The target is octanoyltransferase from Gammaproteobacteria, possibly a single domain of it.

Target sequence: MGMQEFTSERNQHTQDEIWFLEHEPVFTYGISSKENEMLFENSIPIIKTDRGGKGTYHGPGQLVIYALMDLKRRSLKPRIFIKAFYQVIFKSVVKYQANLKLIDADPGIYCDNKKLVSFGLKINRRGTYHGASINVSMNMDPWNQITICGDNDTQAIDLERLGSHVSLERLKEELKNNLSTRFV

Starting binder, a 72-residue minibinder: QRYTLRQLVLRFNDDGTLASETRIIPELDIEAKKKRTIIIIEFSDGEVFVEVIEKSITDPQEALIKFYRQYL

This is the structural model for those sequences.
Amino acid sequence: MGMQEFTSERNQHTQDEIWFLEHEPVFTYGISSKENEMLFENSIPIIKTDRGGKGTYHGPGQLVIYALMDLKRRSLKPRIFIKAFYQVIFKSVVKYQANLKLIDADPGIYCDNKKLVSFGLKINRRGTYHGASINVSMNMDPWNQITICGDNDTQAIDLERLGSHVSLERLKEELKNNLSTRFV
Amino acid sequence: QRYTLRQLVLRFNDDGTLASETRIIPELDIEAKKKRTIIIIEFSDGEVFVEVIEKSITDPQEALIKFYRQYL
Repeated sequence: MGMQEFTSERNQHTQDEIWFLEHEPVFTYGISSKENEMLFENSIPIIKTDRGGKGTYHGPGQLVIYALMDLKRRSLKPRIFIKAFYQVIFKSVVKYQANLKLIDADPGIYCDNKKLVSFGLKINRRGTYHGASINVSMNMDPWNQITICGDNDTQAIDLERLGSHVSLERLKEELKNNLSTRFV
Repeated sequence: QRYTLRQLVLRFNDDGTLASETRIIPELDIEAKKKRTIIIIEFSDGEVFVEVIEKSITDPQEALIKFYRQYL
């Protein structure tokens, strides 16, 4: 257990954190039951969530960023924080591909209608959790299985397929610098 | 469920400035046939702490999370 336990157990003295990680292969779904049969044939675990929405995939070569912040202690309004977080991520990836669009409605950063960054930041009374996932250099086959099942009609892409060979380490340093500057 | 060890954790002061950065480095010593995890905590004042967790831990990710919550 990690970020949900951190958020449920935080108090007024718990410092804010941002986590950078990768997941082992995993699908997450909210509501659809039919895709489970097809996804099980690939031996990738499926984790059902209590939120609605499209299915997604996490795996090696995807940089995951969890933002674990107490917005009330900082006197930050949720919408302002969300926009600033989106913009920090956008600033960090746009240098590697100029044709990116940030879309609020299906929150993410896209190139030619293909999803490069997925946003999933959540806010409750205790603080924020989740955040973003950036497709850097991934095995894209799991994404095709979601598309075949019909749960997600948006194609995914990664920075490598867009011609960028940035390392996860370099991207983490860029994000660290942009996060440290923006939230001071 | 499958989990990957956290790679970098940023911790912030109440005023929003960076307080510390922690890197978590899994290491396999092939000669000793041991797994270990190296935790390096660098504070904004330049102070550095290093912790080494030996492979006696069955779930090193869970142990690291508990350690961080108690001290960081």

The structures and binding outcomes described here all come from a structure prediction model; none has been measured in a laboratory.

The first mutant carries three swaps in the binder, V9A/D15N/E21R, and ranks far worse than the starting design, which therefore stays as the parent, the design each new mutant is built on. In the parent, binder V9 sits on the first strand against target E17 and W19, while E21 on the second strand pairs its negative charge with target K176. D15, in a loop, has only marginal contact with the target. The mutant gives no trustworthy pose, so its new contacts can't be read. One likely contributor is E21R, which places a positive charge where the parent offers K176 a negative one, but the three swaps can't be separated.

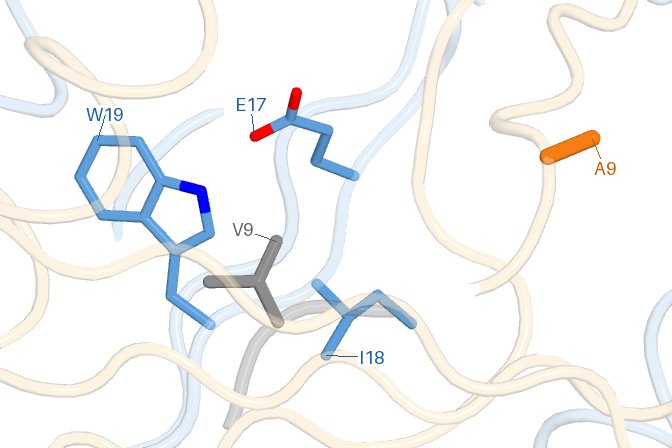
Close-up of V9A, with the mutant laid onto the earlier design's pose: old side chain gray, new one orange, target residues E17, I18 and W19 blue. These views use one predicted model apiece and draw its polar contacts as dashes; a bond that most other predictions lack is treated as absent in the text.

Next comes Q1L/R11Y/D15S/R23E. The predicted effect is strongly negative, and the parent is kept. Two of the swapped residues hold salt bridges in the parent: binder R11 with target E17, and binder R23 with target E173. Q1 and D15 contribute little. The model again finds no reliable placement for the mutant. Charge suggests a reason: Y11 can't replace the salt bridge to E17, and E23 would bring a negative charge towards the negative E173. Which swap matters most stays open.

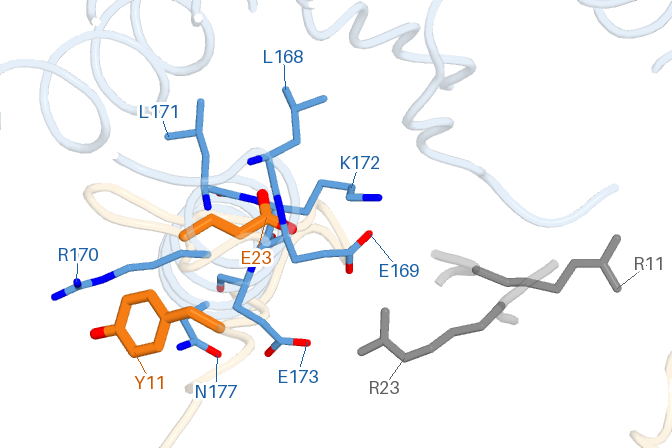
Close-up of R23E and R11Y, with the mutant laid onto the earlier design's pose, near target residues L168, E169, R170, L171, K172, E173 and N177.

The mutant R2K/P26G/S44P/L72F ranks worse than the parent and is set aside. Only one of these positions touches the target steadily beforehand: R2, at the start of the first strand, lies against target P45. K2 loses that contact, and the other three positions have no steady contact before or after. The whole pose moves, however. Binder R6 leaves target W19, and Q7 gives up its hydrogen bonds to target F20 and E22. The contacts show what is lost but not which swap causes the shift.

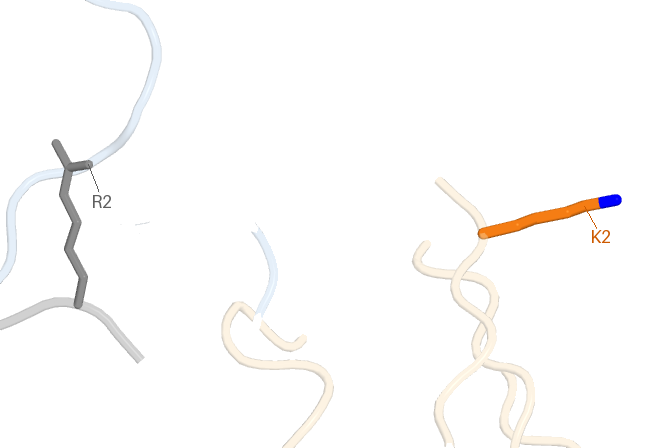
Close-up of R2K, with the old binder laid onto the new pose; no target residue is close enough to be drawn.

Now a single swap, E21K, which is predicted to weaken binding, so the parent stands. Because nothing else changes, the result belongs to this position. E21 makes a salt bridge with target K176, despite having the negative E173 nearby. K21 instead sets one positive charge near another, and repulsion from K176 probably explains the drop. The pose also shifts, with some contacts traded for others: binder L5 now reaches target E22, while Q7 loses its hydrogen bonds to F20 and E22.

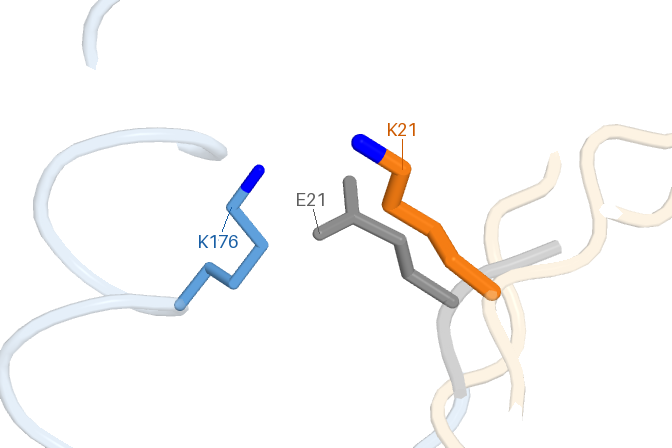
Close-up of E21K beside target residue K176.

The four swaps L8Y/L10N/E21D/R23Y come together in the next mutant, which ranks far lower than the parent and is dropped. Binder L8 and L10 both line the first strand, each with a backbone hydrogen bond to the target, L8 to F20 and L10 to I18. Their side chains rest on F20 as well, with K172 beside L8 and K176 beside L10. E21 and R23 hold salt bridges to K176 and E173. No dependable pose emerges for the mutant. Polar N10 is probably a poor match for the greasy surface that L10 covers, though any of the four swaps could be to blame.

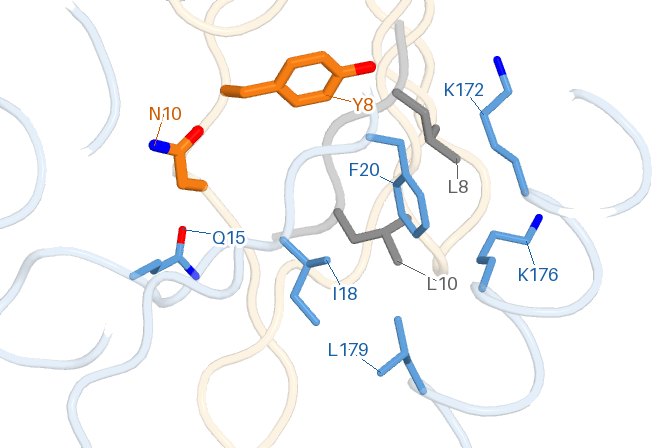
Close-up of L10N and L8Y, with the mutant laid onto the earlier design's pose, near target residues Q15, I18, F20, K172, K176 and L179.

With D14P/F43Y/R69K, the mutant ranks better, and it becomes the new parent. D14, in the loop after the first strand, gives up a salt bridge with target R73, and P14 finds no steady partner. Position 43 touches nothing before or after. On the helix, R69 has no steady contact, whereas K69 lies along target I47, probably through the greasy part of its chain. The pose shifts too: binder L5 meets E22, L10 gains I18 and F12 gains S180, while Q7 loses its hydrogen bonds to F20 and E22. The gain belongs to the set, not to any one swap.

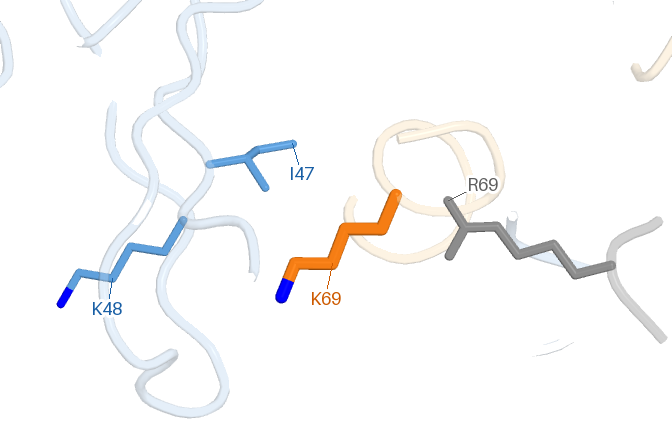
Close-up of R69K, with the old binder laid onto the new pose, near target residues I47 and K48.

On this parent, Q7Y/R11N/T17S ranks worse and is not carried forward. Y7 keeps the contact with target L21 that Q7 has and adds W19. N11 still touches E17 and hydrogen-bonds to both Q15 and E17, but it has no charge, so the salt bridge to E17 is gone. That loss may be part of the cost. Elsewhere, binder R23 regains its salt bridge with E173, while I65 and Y68 on the helix lose contacts with M38 and E24. The new contacts evidently don't make up for the losses.

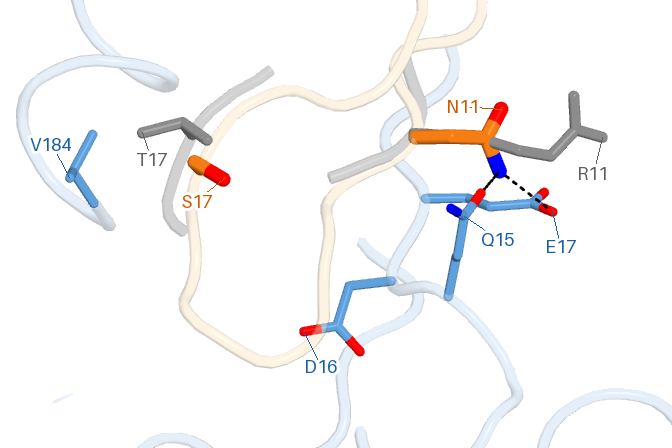
Close-up of R11N and T17S near target residues Q15, D16, E17 and V184.

The next mutant, L10N/R11H/Y68Q/L72Q, has a predicted effect that is heavily negative, and the parent remains. Three greasy or aromatic contacts are at stake. Binder L10 covers target I18, F20 and K176; Y68 on the helix spans E24, V26, M38, P45 and I47; L72 near the chain's end sits on H23, T28 and I47. R11 adds its salt bridge to E17. The mutant has no pose worth trusting. Putting polar side chains at 10, 68 and 72 probably strips away much of the greasy contact, but the shares can't be divided.

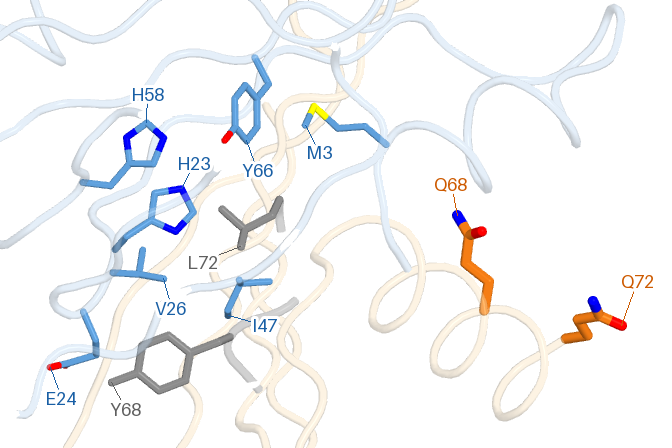
Close-up of Y68Q and L72Q, with the mutant laid onto the earlier design's pose, near target residues M3, H23, E24, V26, I47, H58 and Y66.

L10G, a lone swap, ranks far worse, and the parent is retained. This one isolates position 10. L10 combines a backbone hydrogen bond to target I18 with side-chain contact on I18, F20 and K176. Glycine has no side chain to offer those residues, which probably explains why the model can no longer place the binder with any certainty.

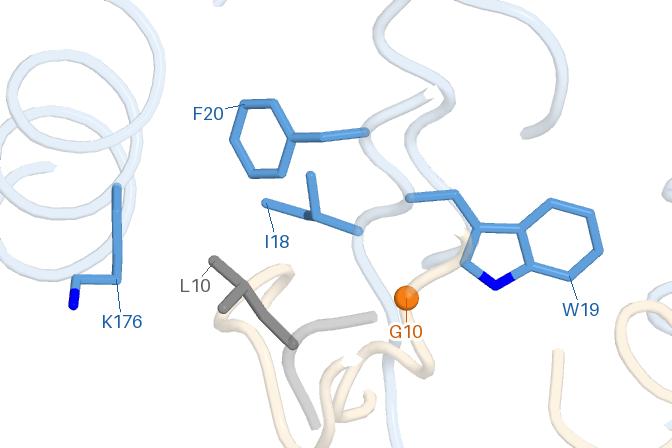
Close-up of L10G, with the mutant laid onto the earlier design's pose, near target residues I18, W19, F20 and K176.

R6L/F12V/E21L/L72M ranks about level with the parent, so the parent stays. L6 gains a contact with target W19. V12 keeps the backbone hydrogen bond with D16 but exchanges the contacts of F12 with I18 and S180 for one with V184. L21 still touches K176, without the salt bridge, and M72 loses the contacts of L72. Elsewhere, Y3 and L5 gain backbone hydrogen bonds to E24 and E22, as L10 moves off F20 and K176. Gains and losses seem to balance.

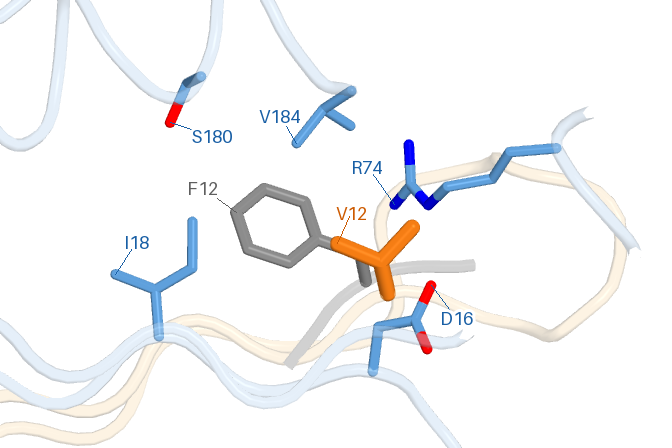
Close-up of F12V near target residues D16, I18, R74, S180 and V184.

The mutant R11S/F67R/L72M also makes almost no predicted difference, and the parent holds. S11 only grazes the target and leaves E17 without its salt bridge. M72 again drops the contacts of L72 with H23, T28 and I47, and position 67 touches nothing either way. In the shifted pose, however, binder R6 reaches W19, and Q7 hydrogen-bonds to F20 and E22. These new contacts may offset the losses, so the R11 salt bridge looks helpful rather than indispensable.

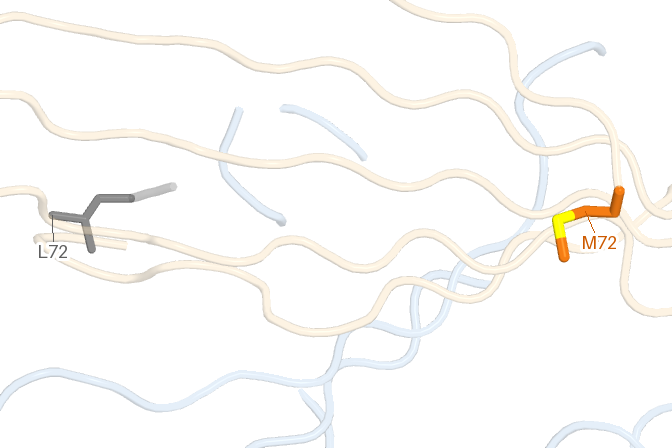
Close-up of L72M, with the old binder laid onto the new pose; no target residue is close enough to be drawn.

L10F/A19T/I65A is predicted to weaken binding severely, leaving the parent in place. Here the model does give a readable pose. F10 keeps the backbone hydrogen bond to target I18 and still touches F20 and K176, though its side chain no longer rests on I18. T19 even gains a hydrogen bond to Q15. A65 loses M38, and F12 loses its contacts with Q15 and S180. Phenylalanine's bulk may fit badly at position 10, but the contacts don't really account for so large a fall.

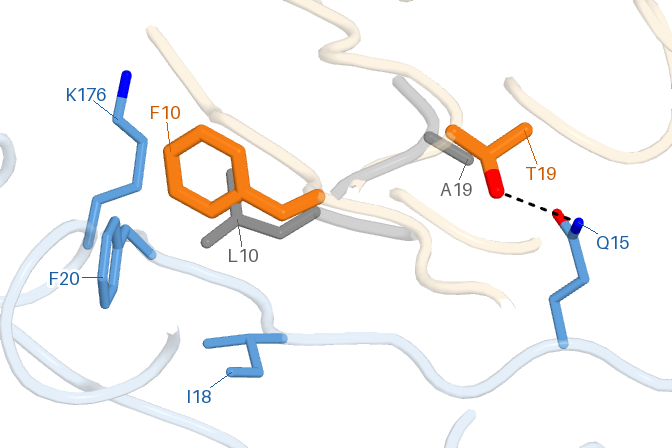
Close-up of L10F and A19T near target residues Q15, I18, F20 and K176.

Four swaps along the first strand, R6K/L10P/R11V/F12N, make a mutant that ranks far below the parent, which is kept. They affect the backbone pairing of L10 with target I18, the salt bridge of R11 with E17, and the contacts of F12 with D16, I18 and S180. R6 has only slight contact to lose. The mutant's pose is too uncertain to interpret. Proline generally suits the middle of a strand poorly, so P10 is a likely contributor, though not a proven sole cause.

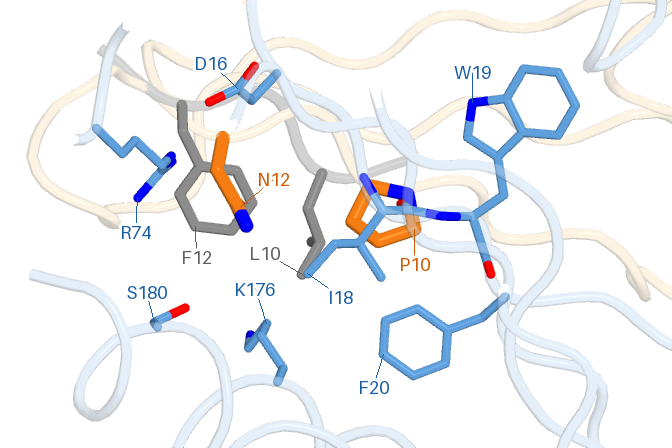
Close-up of L10P and F12N, with the mutant laid onto the earlier design's pose, near target residues D16, I18, W19, F20, R74, K176 and S180.

A single swap follows, L8E. It ranks far better and becomes the new parent. The backbone hydrogen bond between position 8 and target F20 survives. What changes is the side chain: L8 rests on F20, while E8 forms salt bridges with both K172 and K176. Target E169 and E173 are also close, and their like charge should count against it, but the attraction to the two lysines probably outweighs this.

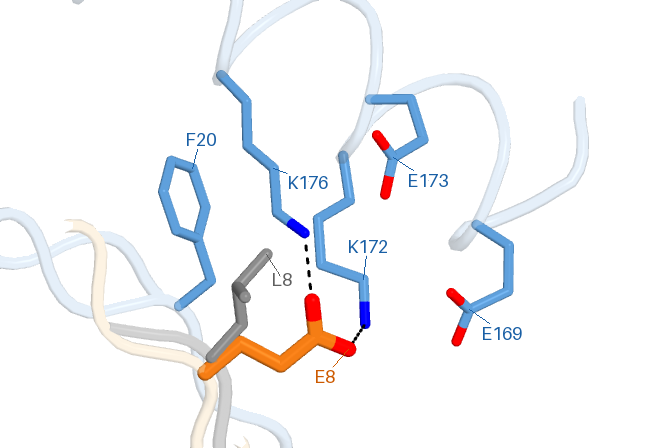
Close-up of L8E near target residues F20, E169, K172, E173 and K176.

E8I/R11Y/F12E/Y68D ranks far worse, and the parent is unchanged. I8 can't form the salt bridges that E8 makes with target K172 and K176, and Y11 can't form the one R11 makes with E17. E12 replaces an aromatic ring that touches I18, S180 and V184, and D68 replaces one that touches V26, P45 and I47. The model settles on no clear pose. Lost charge pairing and lost greasy contact are both plausible causes, and they arrive together.

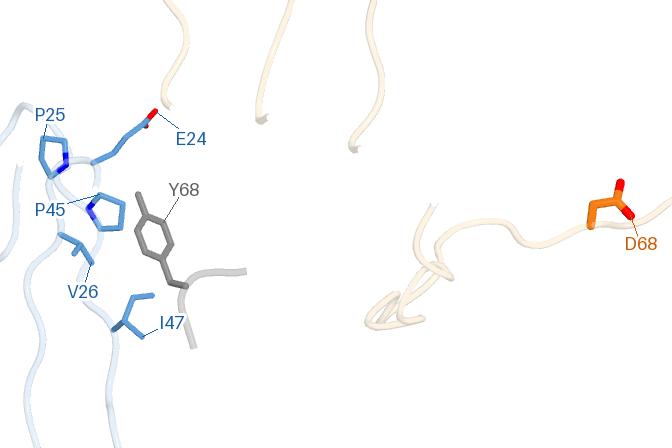
Close-up of Y68D, with the mutant laid onto the earlier design's pose, near target residues E24, P25, V26, P45 and I47.

In L5V/F12S/L18F/Y71F, the predicted effect is positive, and this mutant takes over as the parent. S12 keeps the backbone hydrogen bond with target D16 and the contact with V184, gives up I18 and S180, and gains a hydrogen bond to R74. F18, in the loop, now rests on V184, where L18 has no steady contact. V5 touches the target as lightly as L5 does, and F71 loses the firm contact Y71 has with L21. The new contacts at 12 and 18 may help, but no mutant tests them apart.

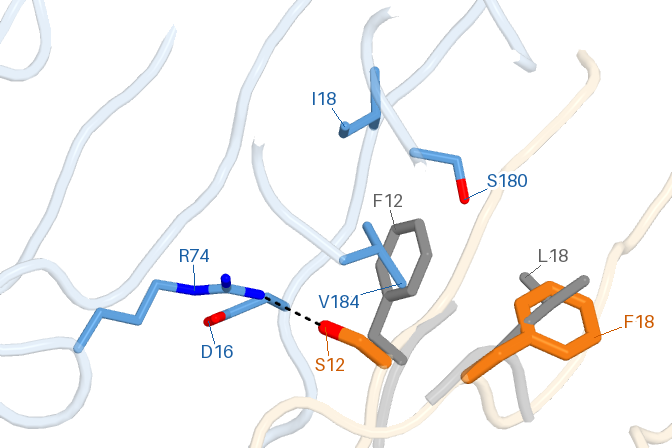
Close-up of F12S and L18F near target residues D16, I18, R74, S180 and V184.

Finally, Y3F/Q7N/V9G/L10F ranks far lower than the parent and is rejected. All four positions lie on the first strand: Y3 touches target E24, Q7 touches W19 and L21, V9 touches E17 and W19, and L10 pairs with I18 while covering F20 and K176. No believable pose remains. G9 has no side chain to cover W19, which may contribute, but the swaps can't be told apart.

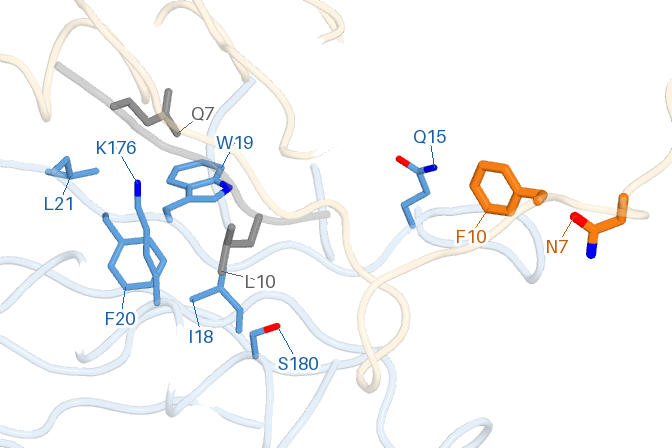
Close-up of L10F and Q7N, with the mutant laid onto the earlier design's pose, near target residues Q15, I18, W19, F20, L21, K176 and S180.

The best design overall is therefore the L5V/F12S/L18F/Y71F mutant, which also carries D14P/F43Y/R69K and L8E. It ranks far better than the starting design, and its interface is predicted with confidence.

Final binder sequence: QRYTVRQEVLRSNPDGTFASETRIIPELDIEAKKKRTIIIIEYSDGEVFVEVIEKSITDPQEALIKFYKQFL

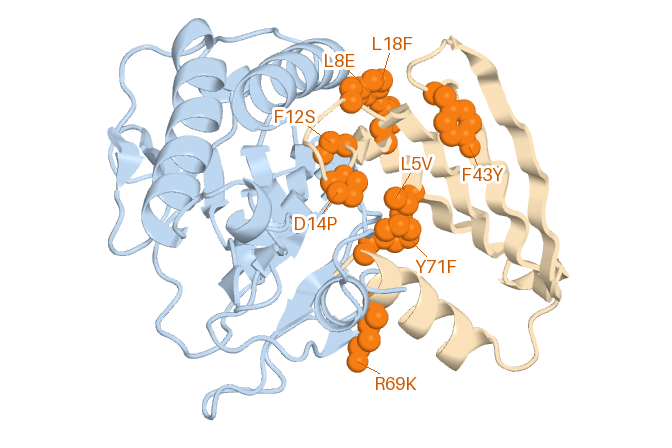
The whole final complex, target pale blue and binder pale orange, with the side chains that differ from the start shown as orange spheres.

What does this target want from a binder? The predictions favor a first strand that pairs with the target's backbone at D16, I18 and F20, with side chains matched to each neighbor. Position 10 wants leucine: glycine alone is very costly, and mutants with asparagine, phenylalanine or proline there all rank far worse, though always alongside other swaps. Position 8 wants a negative charge facing K172 and K176, the clearest single gain. Position 21 also favors glutamate near K176. Lysine there ranks worse on its own, while leucine is tolerated within one combination.

Other lessons are less certain because the swaps come in groups. V9 is best left as a greasy side chain against W19, since mutants with alanine or glycine there fall far behind. R11 suits E17, yet serine passes without loss in one combination. Position 12 accepts serine or valine in some sets, while those with asparagine or glutamate do badly. On the helix, Y68 appears worth keeping over the greasy patch around V26, P45 and I47, and K69 can add contact with I47. Above all, avoid positive charge facing K176, and avoid disturbing L10.